# Reshaping a nanobody against a winged helix-turn-helix regulator

Our target was a winged helix-turn-helix transcriptional regulator from *Belliella kenyensis*.

Target sequence: MKSNHGHFKIQSNWISYNDTQKKILQHLFYHNQATISELVEVTGINDKTVRLYLNQFIDNEKVIDRLSDKQRDKNAKYAFKKL

Starting nanobody, numbered sequentially along the chain: QVQLQESGGGLVMTGGSLRLSCAVSGRTSSINAVAWFRQAPGKEREFVSGMLWNVVFTYSADSVKDRFTISRDKTKNTVYLQMNSLKPEDTAVYYCAAKEKGRFPFDFSPSAMNYWGQGTQVTVSS

Backbone model:
């Protein structure tokens, strides 16, 4: 059980995102979708950190979808959820 | 160009709810974001909540994020602001605004908006 310490998880707020998070969201907005490798190239950040931020956008912010049927698809694409 | 028309304002008791609507018409293919702002007497217009036009991405000011929800019905070009647990300090004229694709989509400052509605009054009484 998560202790309640009066903190919010990452809320969808452009101002509060760090530079890497902003680059990921900006790239996905303008290019519609990307793989981990493409996001690593764009951000210059290692794949573990890119995956961490994508999982936060998927699970916490609920703004990104992972486009793959497989749990371990290195070619999976990520995109903003469409309305 | 793009036209915005707000509706749904009115008088409500503290703790009550209202849903504002913003009908968006014209060249809606040219916009990338919509946002709600509000202005109380003697205060500057302030950001309330915003969203990207065709994808799920919303952002709300800290003062309202647990109580207000912005949304859009994709089949209608109508953006909503659901306001719950209203307080007297929420009393203001509420405006919807839209931003053209040429502008940075994640900037929700008033100066980043290209089109404005006429506003709708929300009054929260004790």
């Amino acid at each position: 059980m998560k202790s309640n310490h009066g903190h919010f998880k990452i809320q969808s707020n452009w101002i509060s995102y760090n530079d890497t998070q902003k680059k990921i969201l900006q790239h996905l907005f303008y290019h519609n979708q990307a793989t981990i490798s493409e996001l690593v190239e764009v951000t210059g950040i290692n794949d573990k950190t890119v995956r961490l931020y994508l999982n936060q956008f998927i699970d916490n912010e609920k703004v990104i979808d992972r486009l793959s049927d497989k749990q371990r698809d290195k070619n999976a694409k990520y995109a903003f959820k469409k309305l | 160009q793009v036209q915005l028309q707000e509706s749904g304002g009115g008088l409500v008791m503290t703790g009550g709810s209202l849903r504002l609507s913003c009908a968006v018409s014209g060249r809606t293919s040219s916009i990338n974001a919509v946002a709600w702002f509000r202005q109380a007497p003697g205060k500057e217009r302030e950001f309330v909540s915003g969203m990207l036009w065709n994808v799920v991405f919303t952002y709300s000011a800290d003062s309202v994020k647990d109580r207000f929800t912005i949304s859009r019905d994709k089949t209608k070009n109508t953006v909503y602001l659901q306001m719950n647990s209203l307080k007297p300090e929420d009393t203001a004229v509420y405006y919807c605004a839209a931003k053209e694709k040429g502008r940075f989509p994640f900037d929700f400052s008033p100066s980043a908006m290209n089109y404005w509605g006429q506003g709708t009054q929300v009054t929260v009484s004790s």

Every structure and every change in binding that follows was predicted by a computational model, and none was observed in an experiment.

## Trial 1: Phe104Tyr and Phe106Ser

We began in the binder's CDR3 loop with Phe104Tyr and Phe106Ser, and predicted affinity decreased sharply. Phe104 had rested against the target's Trp14 and Gln26, while Phe106 had sat among target residues Trp14, Leu25, Gln26, Phe29 and Phe80. The variant could not be placed reliably on the target. Serine probably left that largely hydrophobic pocket unfilled, although the two replacements were not separated. The starting design remained our parent sequence, the one on which the next trial was built.

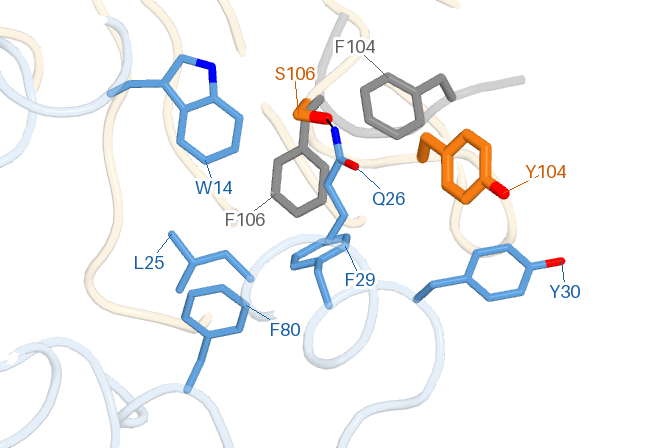
Phe106Ser and Phe104Tyr, with old side chains in gray, new ones in orange, and target residues including Trp14, Gln26 and Phe29 in blue. The close-ups each come from a single predicted structure, whose polar contacts are dashed; the text goes by what most predictions agree on, which may be fewer bonds.

## Trial 2: Asn54Leu and Val56Thr

Over in CDR2, Asn54Leu with Val56Thr came out far behind in the prediction. Both positions kept their backbone hydrogen bonds, to the target's Leu83 and Lys81 respectively. Threonine even added a bond to the Lys81 backbone, but it gave up valine's packing against Leu83. The binder shifted, losing hydrogen bonds from its Thr58 to target Ser12 and from its Lys74 to target Leu83. The new polar contact apparently could not make up for those losses.

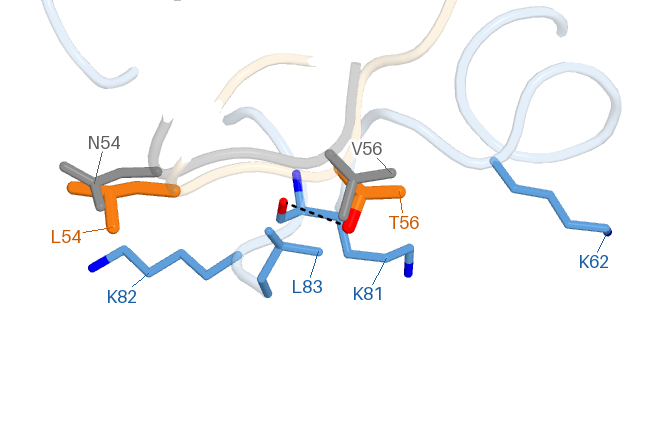
Val56Thr and Asn54Leu beside target residues Lys62, Lys81, Lys82 and Leu83.

## Trial 3: Phe57Ile

Next came a single CDR2 replacement, Phe57Ile, and a large decrease in predicted affinity. The phenylalanine had lain against the target's Ser12, Tyr17 and Phe80. With isoleucine there was no trustworthy complex to inspect, so we could only infer that a shorter, branched side chain was a poor substitute for a flat ring among aromatic neighbours.

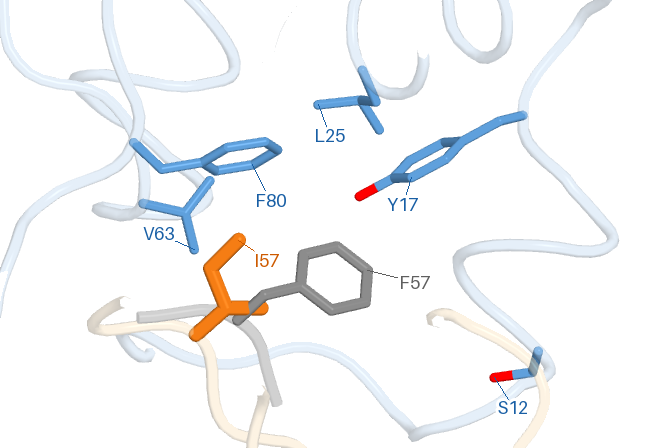
Phe57Ile with target residues Ser12, Tyr17, Leu25, Val63 and Phe80.

## Trial 4: Phe57Arg

At the same position, Phe57Arg fell far behind the parent sequence in the prediction. Again, the binder's placement was uncertain. Arginine had length to offer, but reaching the target's Tyr17 and Phe80 would probably have meant partly burying a charge, which is costly without a compensating partner.

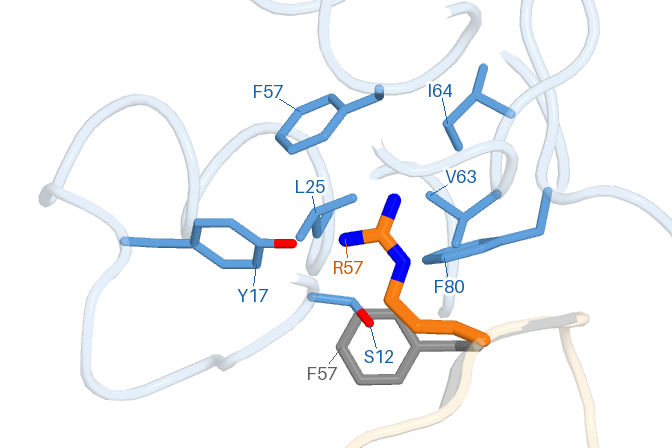
Phe57Arg in the binder, laid onto the earlier design's pose, near target residues including Tyr17, Val63 and Phe80.

## Trial 5: Phe57Met

With Phe57Met, predicted affinity decreased, though less steeply. Methionine kept contact with the target's Tyr17 and Phe80 and reached its Leu25 and Val63. It no longer touched target Ser12, which also lost its hydrogen bond to the binder's Thr58. A flexible, nonpolar chain seemed able to adapt to this patch without quite replacing the ring.

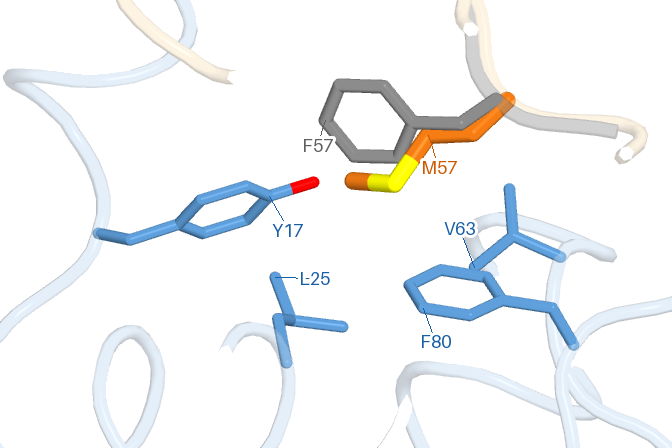
Phe57Met among target residues Tyr17, Leu25, Val63 and Phe80, with the old binder laid onto the new pose.

## Trial 6: Val56Pro and Tyr59Ser

The CDR2 pair Val56Pro and Tyr59Ser came out a long way behind in the prediction. Proline still touched the target's Lys81 and Leu83, but it has no amide hydrogen to donate, and the backbone bond to Lys81 disappeared. The binder's Asn54 and Lys74 also lost their hold on Leu83.

There were gains as well. Ser59 traded tyrosine's contact with target Asn13 for hydrogen bonds to the backbone of target Ser12 and Trp14, and the binder's Phe57 and Phe104 reached target Leu25 and Tyr30, respectively. The damage along the target's tail plausibly outweighed all of this.

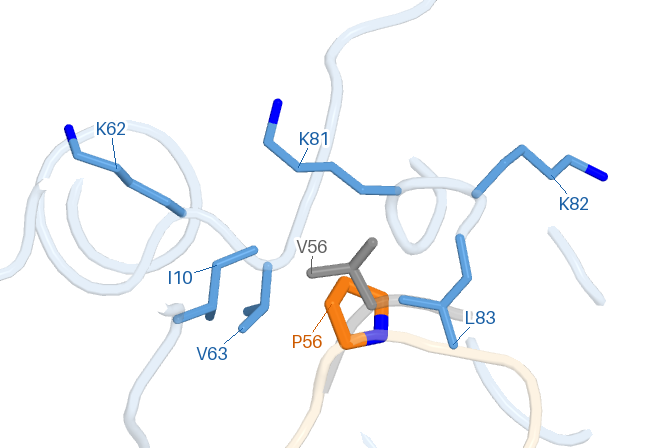
Val56Pro with target residues including Lys81, Lys82 and Leu83.

## Trial 7: Val56Met

Val56Met, made alone, decreased predicted affinity. Methionine preserved the backbone bond to the target's Lys81 and still lay against Lys81 and Leu83, so the contacts offered no clear explanation. The binder did shift, perhaps to accommodate a longer side chain where compact valine had fitted.

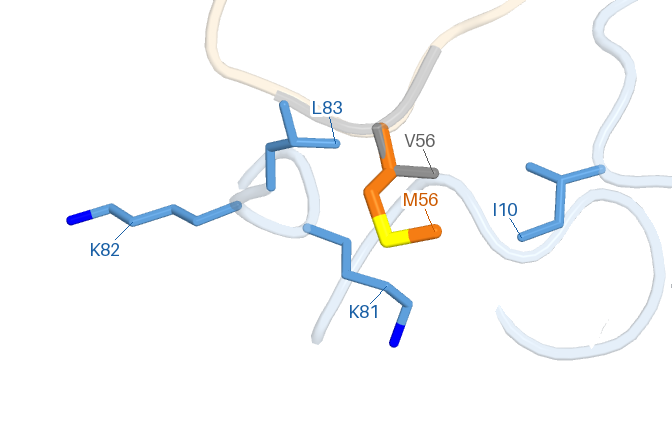
Val56Met near target residues Ile10, Lys81, Lys82 and Leu83, with the old binder laid onto the new pose.

## Trial 8: Val56Ala and Arg103Tyr

Combining Val56Ala in CDR2 with Arg103Tyr in CDR3 put the design far behind in the prediction. Binder position 103 only grazed the target's Tyr30 with either side chain. Alanine held on to target Lys81 but fell short of Leu83, and the binder moved, shedding the hydrogen bonds made by its Asn54, Thr58 and Lys74. That pointed toward alanine being too small, though a contribution from Tyr103 could not be excluded.

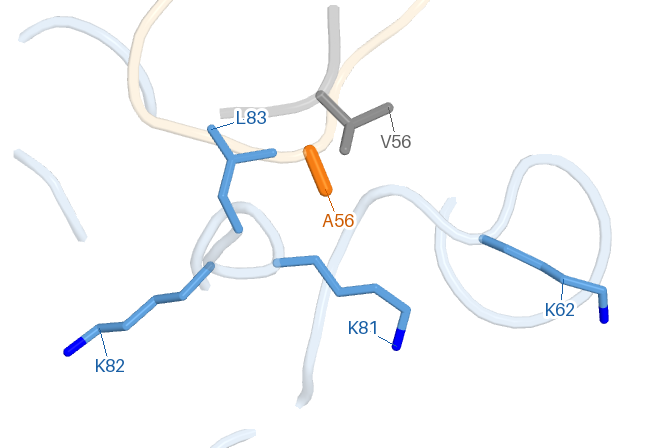
Val56Ala beside target residues Lys62, Lys81, Lys82 and Leu83.

## Trial 9: Val55Pro

Predicted affinity dropped steeply with Val55Pro. This CDR2 valine had leaned on the target's Phe80, and the proline variant yielded no dependable binding arrangement. Remember that its neighbours, Asn54 and Val56, both formed backbone bonds with the target. Proline's constrained backbone may have distorted the stretch between them.

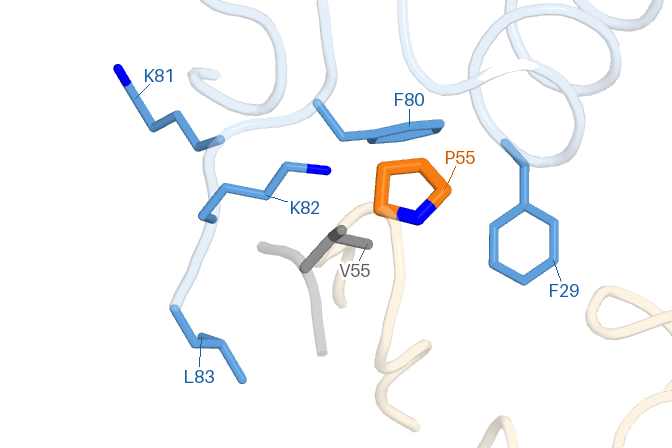
Val55Pro, laid onto the earlier design's pose, with target residues including Phe29, Phe80 and Lys82.

## Trial 10: Val55Phe and Phe104Glu

Val55Phe in CDR2, together with Phe104Glu in CDR3, came out ahead in the prediction. Where valine had met only the target's Phe80, phenylalanine also reached its Phe29 and Lys82, and the binder's Leu52 gained contact with Phe80. Glu104, meanwhile, gave up the old ring's packing against target Trp14 and Gln26, merely brushing Gln26 and Tyr30.

The fuller aromatic cluster was a tempting explanation, but glutamate may also have suited a position at the edge of the interface, and this trial could not divide the credit. Both replacements were carried forward into the new parent sequence.

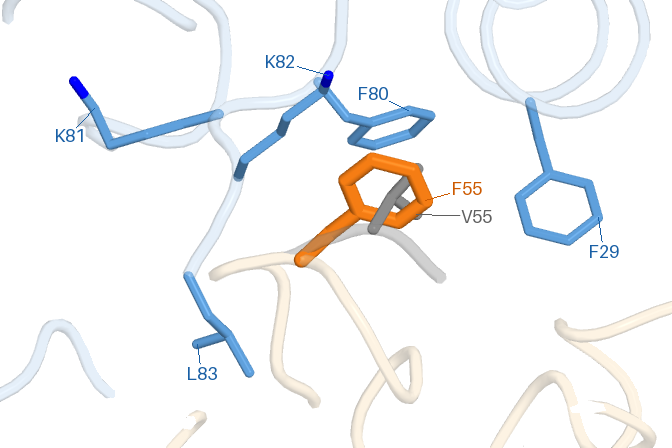
Val55Phe with target residues including Phe29, Phe80 and Lys82.

## Trial 11: Phe57Leu

On that new background, Phe57Leu decreased predicted affinity. In the parent sequence, the binder's Phe57 now spanned target residues Tyr17, Leu25, Val63 and Phe80. Leucine retained only Val63 and Phe80, and the binder shifted. As with isoleucine and methionine, being hydrophobic was apparently not enough to match the ring's breadth.

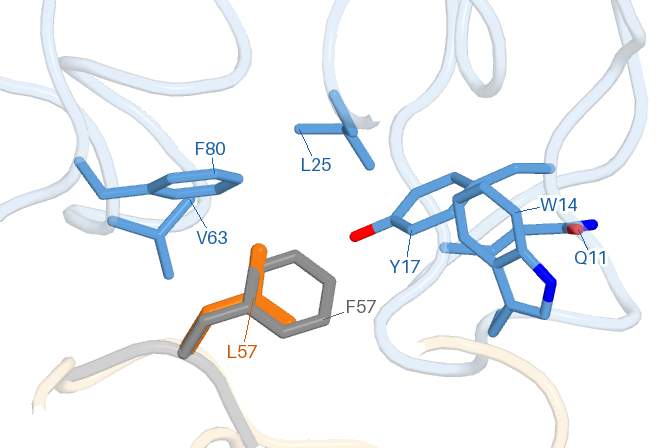
Phe57Leu among target residues including Tyr17, Leu25, Val63 and Phe80.

## Trial 12: Asn54Trp and Val56Gln

The variant carrying Asn54Trp and Val56Gln finished behind in the prediction. Its backbone bonds to the target's Leu83 and Lys81 survived, and glutamine kept valine's packing partners while adding a hydrogen bond to the backbone of target Lys82. The binder's Glu104 also settled against target Gln26. These contacts did not explain the decrease, a useful reminder that an interface can look richer and still fare worse.

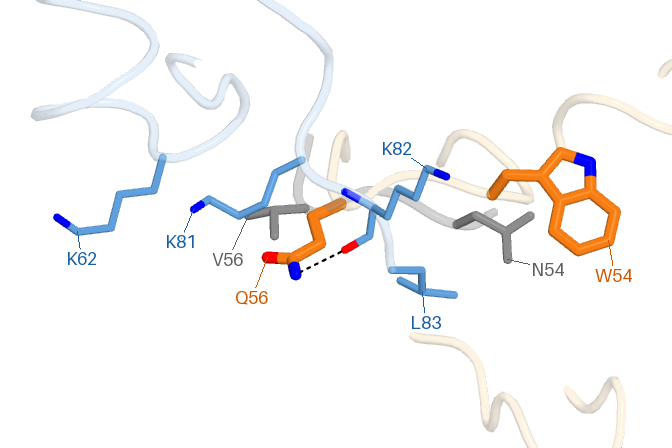
Val56Gln and Asn54Trp beside target residues Lys62, Lys81, Lys82 and Leu83.

## Trial 13: Phe55His and Val56Arg

When Phe55His was paired with Val56Arg, predicted affinity decreased greatly. Histidine stayed against the target's Phe29 and Phe80 but lost Lys82, while arginine kept the backbone bond to target Lys81 but lost Leu83. The binder's Phe57 also parted from target Val63, and new contacts with target Gln11, Gln26 and Tyr30 did not compensate. A positive charge beside the target's lysines may have been unfavorable, as may a more polar ring beside its phenylalanines.

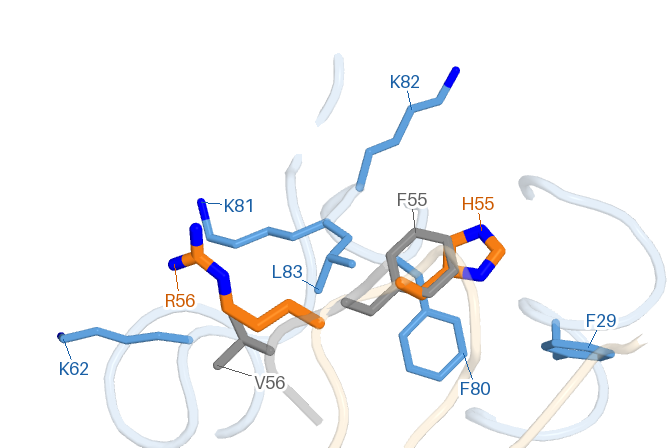
Val56Arg and Phe55His with target residues including Phe29, Phe80, Lys81 and Lys82.

## Trial 14: Val56Trp

Val56Trp on its own landed far behind the parent sequence in the prediction. Tryptophan made the same backbone bond to target Lys81 and touched the same target residues, Lys81 and Leu83, leaving the loss unexplained by contacts. Taken with methionine, it suggested that extra bulk was unwelcome here, or that valine's preference for an extended backbone mattered.

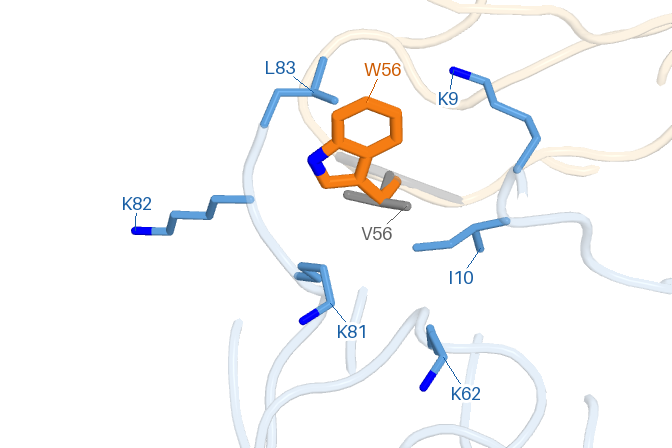
Val56Trp near target residues including Ile10, Lys62, Lys81 and Leu83.

## Trial 15: Leu52Phe

Earlier in CDR2, Leu52Phe brought a large decrease in predicted affinity. Like leucine, the ring met the target's Phe29 and Phe80, but the binder changed position and its Pro105 picked up target Tyr30. With the binder's Phe55 and Phe106 already gathered around the same target phenylalanines, another ring may have crowded the cluster.

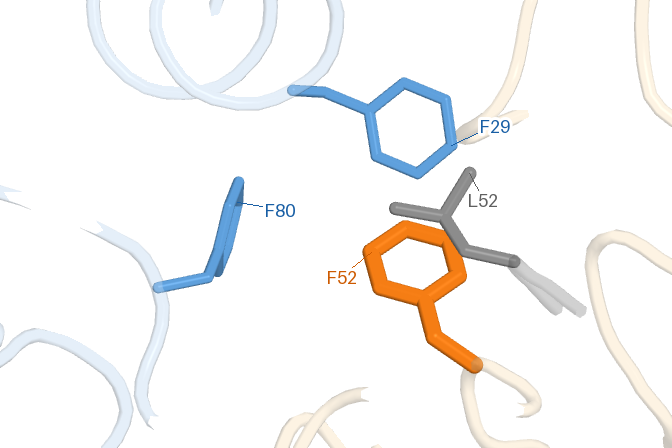
Leu52Phe beside target residues Phe29 and Phe80.

## Trial 16: Phe106Asp

Back in CDR3, Phe106Asp came out far behind in the prediction. Aspartate kept only the target's Trp14, losing Leu25, Gln26, Phe29 and Phe80. The binder shifted, bringing its Phe55 against target Lys81 and drawing its Met51 away from target Leu83. Here position 106 was changed alone, and the result supported our reading of the serine variant: this pocket seemed to need a large nonpolar occupant.

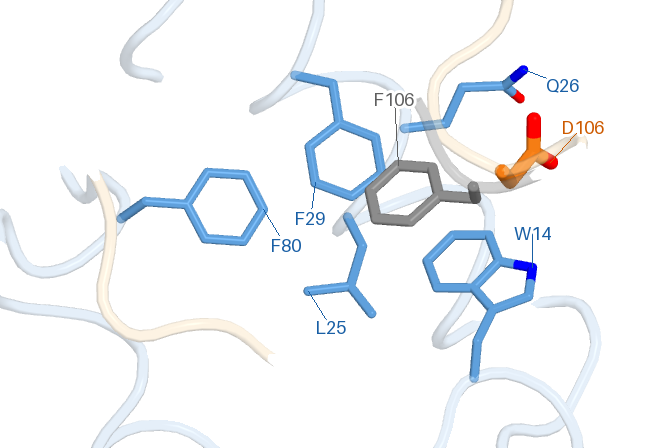
Phe106Asp among target residues Trp14, Leu25, Gln26, Phe29 and Phe80.

## Trial 17: Thr58Ser

With Thr58Ser in CDR2, predicted affinity increased. In the parent sequence at this stage, threonine only skimmed the target's Lys9, Ile10 and Gln11. Serine formed a backbone-to-backbone hydrogen bond with target Ser12. Since that bond involved no side chain, the effect was probably indirect, with the loss of a methyl group letting the two backbones align more comfortably. Ser58 joined Phe55 and Glu104 in the parent sequence.

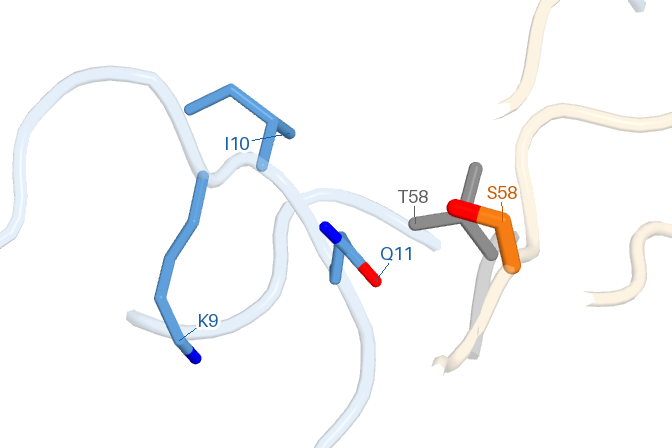
Thr58Ser beside target residues Lys9, Ile10 and Gln11.

## Trial 18: Phe55Val

Phe55Val restored the original residue and left predicted affinity essentially unchanged. Valine kept the target's Phe80 but not Phe29 or Lys82. The binder's Asn32, Leu52 and Phe57 also lost contact with target Phe29, Phe80 and Val63, respectively. So the ring's extra contacts seemed to add little on this background, which cautioned against crediting the gain in trial 10 to Phe55 alone. The parent sequence kept its phenylalanine.

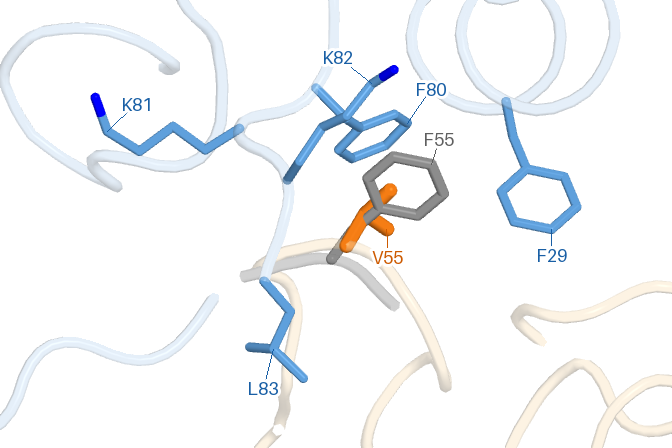
Phe55Val with target residues including Phe29, Phe80 and Lys82.

## Trial 19: Pro105Ile

Pro105Ile, in CDR3, came out behind in the prediction. Proline had rested on the target's Phe29. Isoleucine kept that contact, reached target Gln26 and Tyr30, and bonded to Gln26 through its backbone. The binder's Gly102 and Arg103 gained hydrogen bonds to the same helix. But the binder moved, and its Phe106 lost target Gln26, Phe29 and Phe80. Proline's rigidity may have been what kept the neighbouring ring seated.

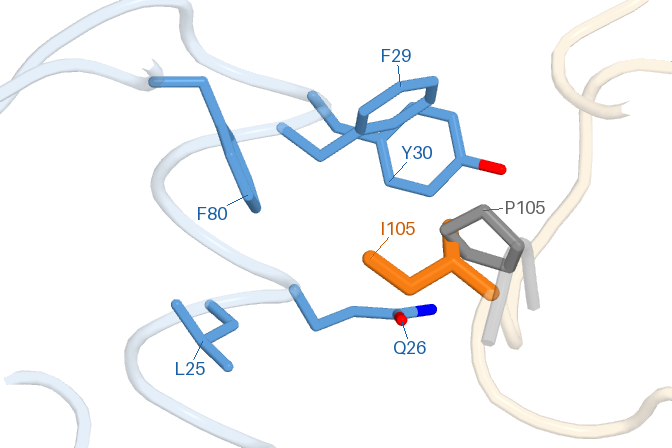
Pro105Ile near target residues including Gln26, Phe29 and Tyr30, with the old binder laid onto the new pose.

## The resulting design and its lessons

The best design overall was the one from trial 17, carrying Val55Phe, Thr58Ser and Phe104Glu. It came out far ahead of the starting nanobody in the prediction, with a confidently modelled interface.

Final sequence: QVQLQESGGGLVMTGGSLRLSCAVSGRTSSINAVAWFRQAPGKEREFVSGMLWNFVFSYSADSVKDRFTISRDKTKNTVYLQMNSLKPEDTAVYYCAAKEKGREPFDFSPSAMNYWGQGTQVTVSS

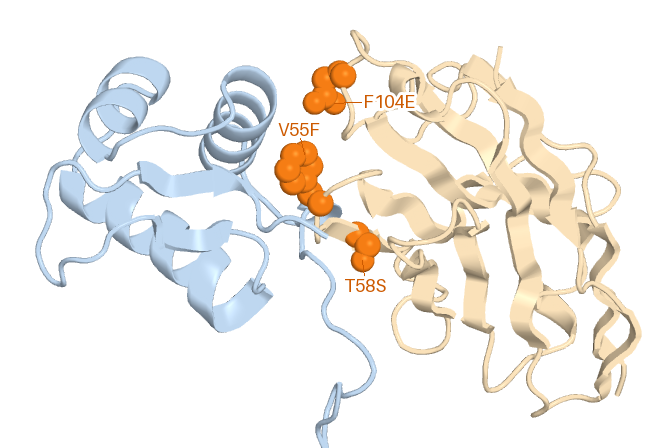
The whole final complex, with the target in pale blue, the binder in pale orange, and side chains that differ from the start as orange spheres.

So what did this target want from a binder? First, the predictions favored well-fitted hydrophobic side chains around the target's Trp14, Leu25, Phe29 and Phe80. On the binder, that meant phenylalanine at 57 and 106, leucine at 52 and proline at 105. Position 55 accepted phenylalanine or valine, and position 104 did not need its ring, carrying glutamate in the best design.

Second, they favored backbone pairing at both ends of a stretch of CDR2. The binder's Asn54 and Val56 bonded to the target's Leu83 and Lys81, with framework residues Arg72 and Lys74 also holding Leu83. Compact valine suited position 56, where every variant with a replacement fell behind. At binder position 58, a small serine was preferred, its backbone pairing with target Ser12.

Finally, the predictions argued against small polar residues at binder position 106, aliphatic or charged ones at 57, extra bulk at 52 or 56, and proline at 55 or 56. They favored keeping the aromatic anchors seated and the backbones paired over adding contacts that disturbed either.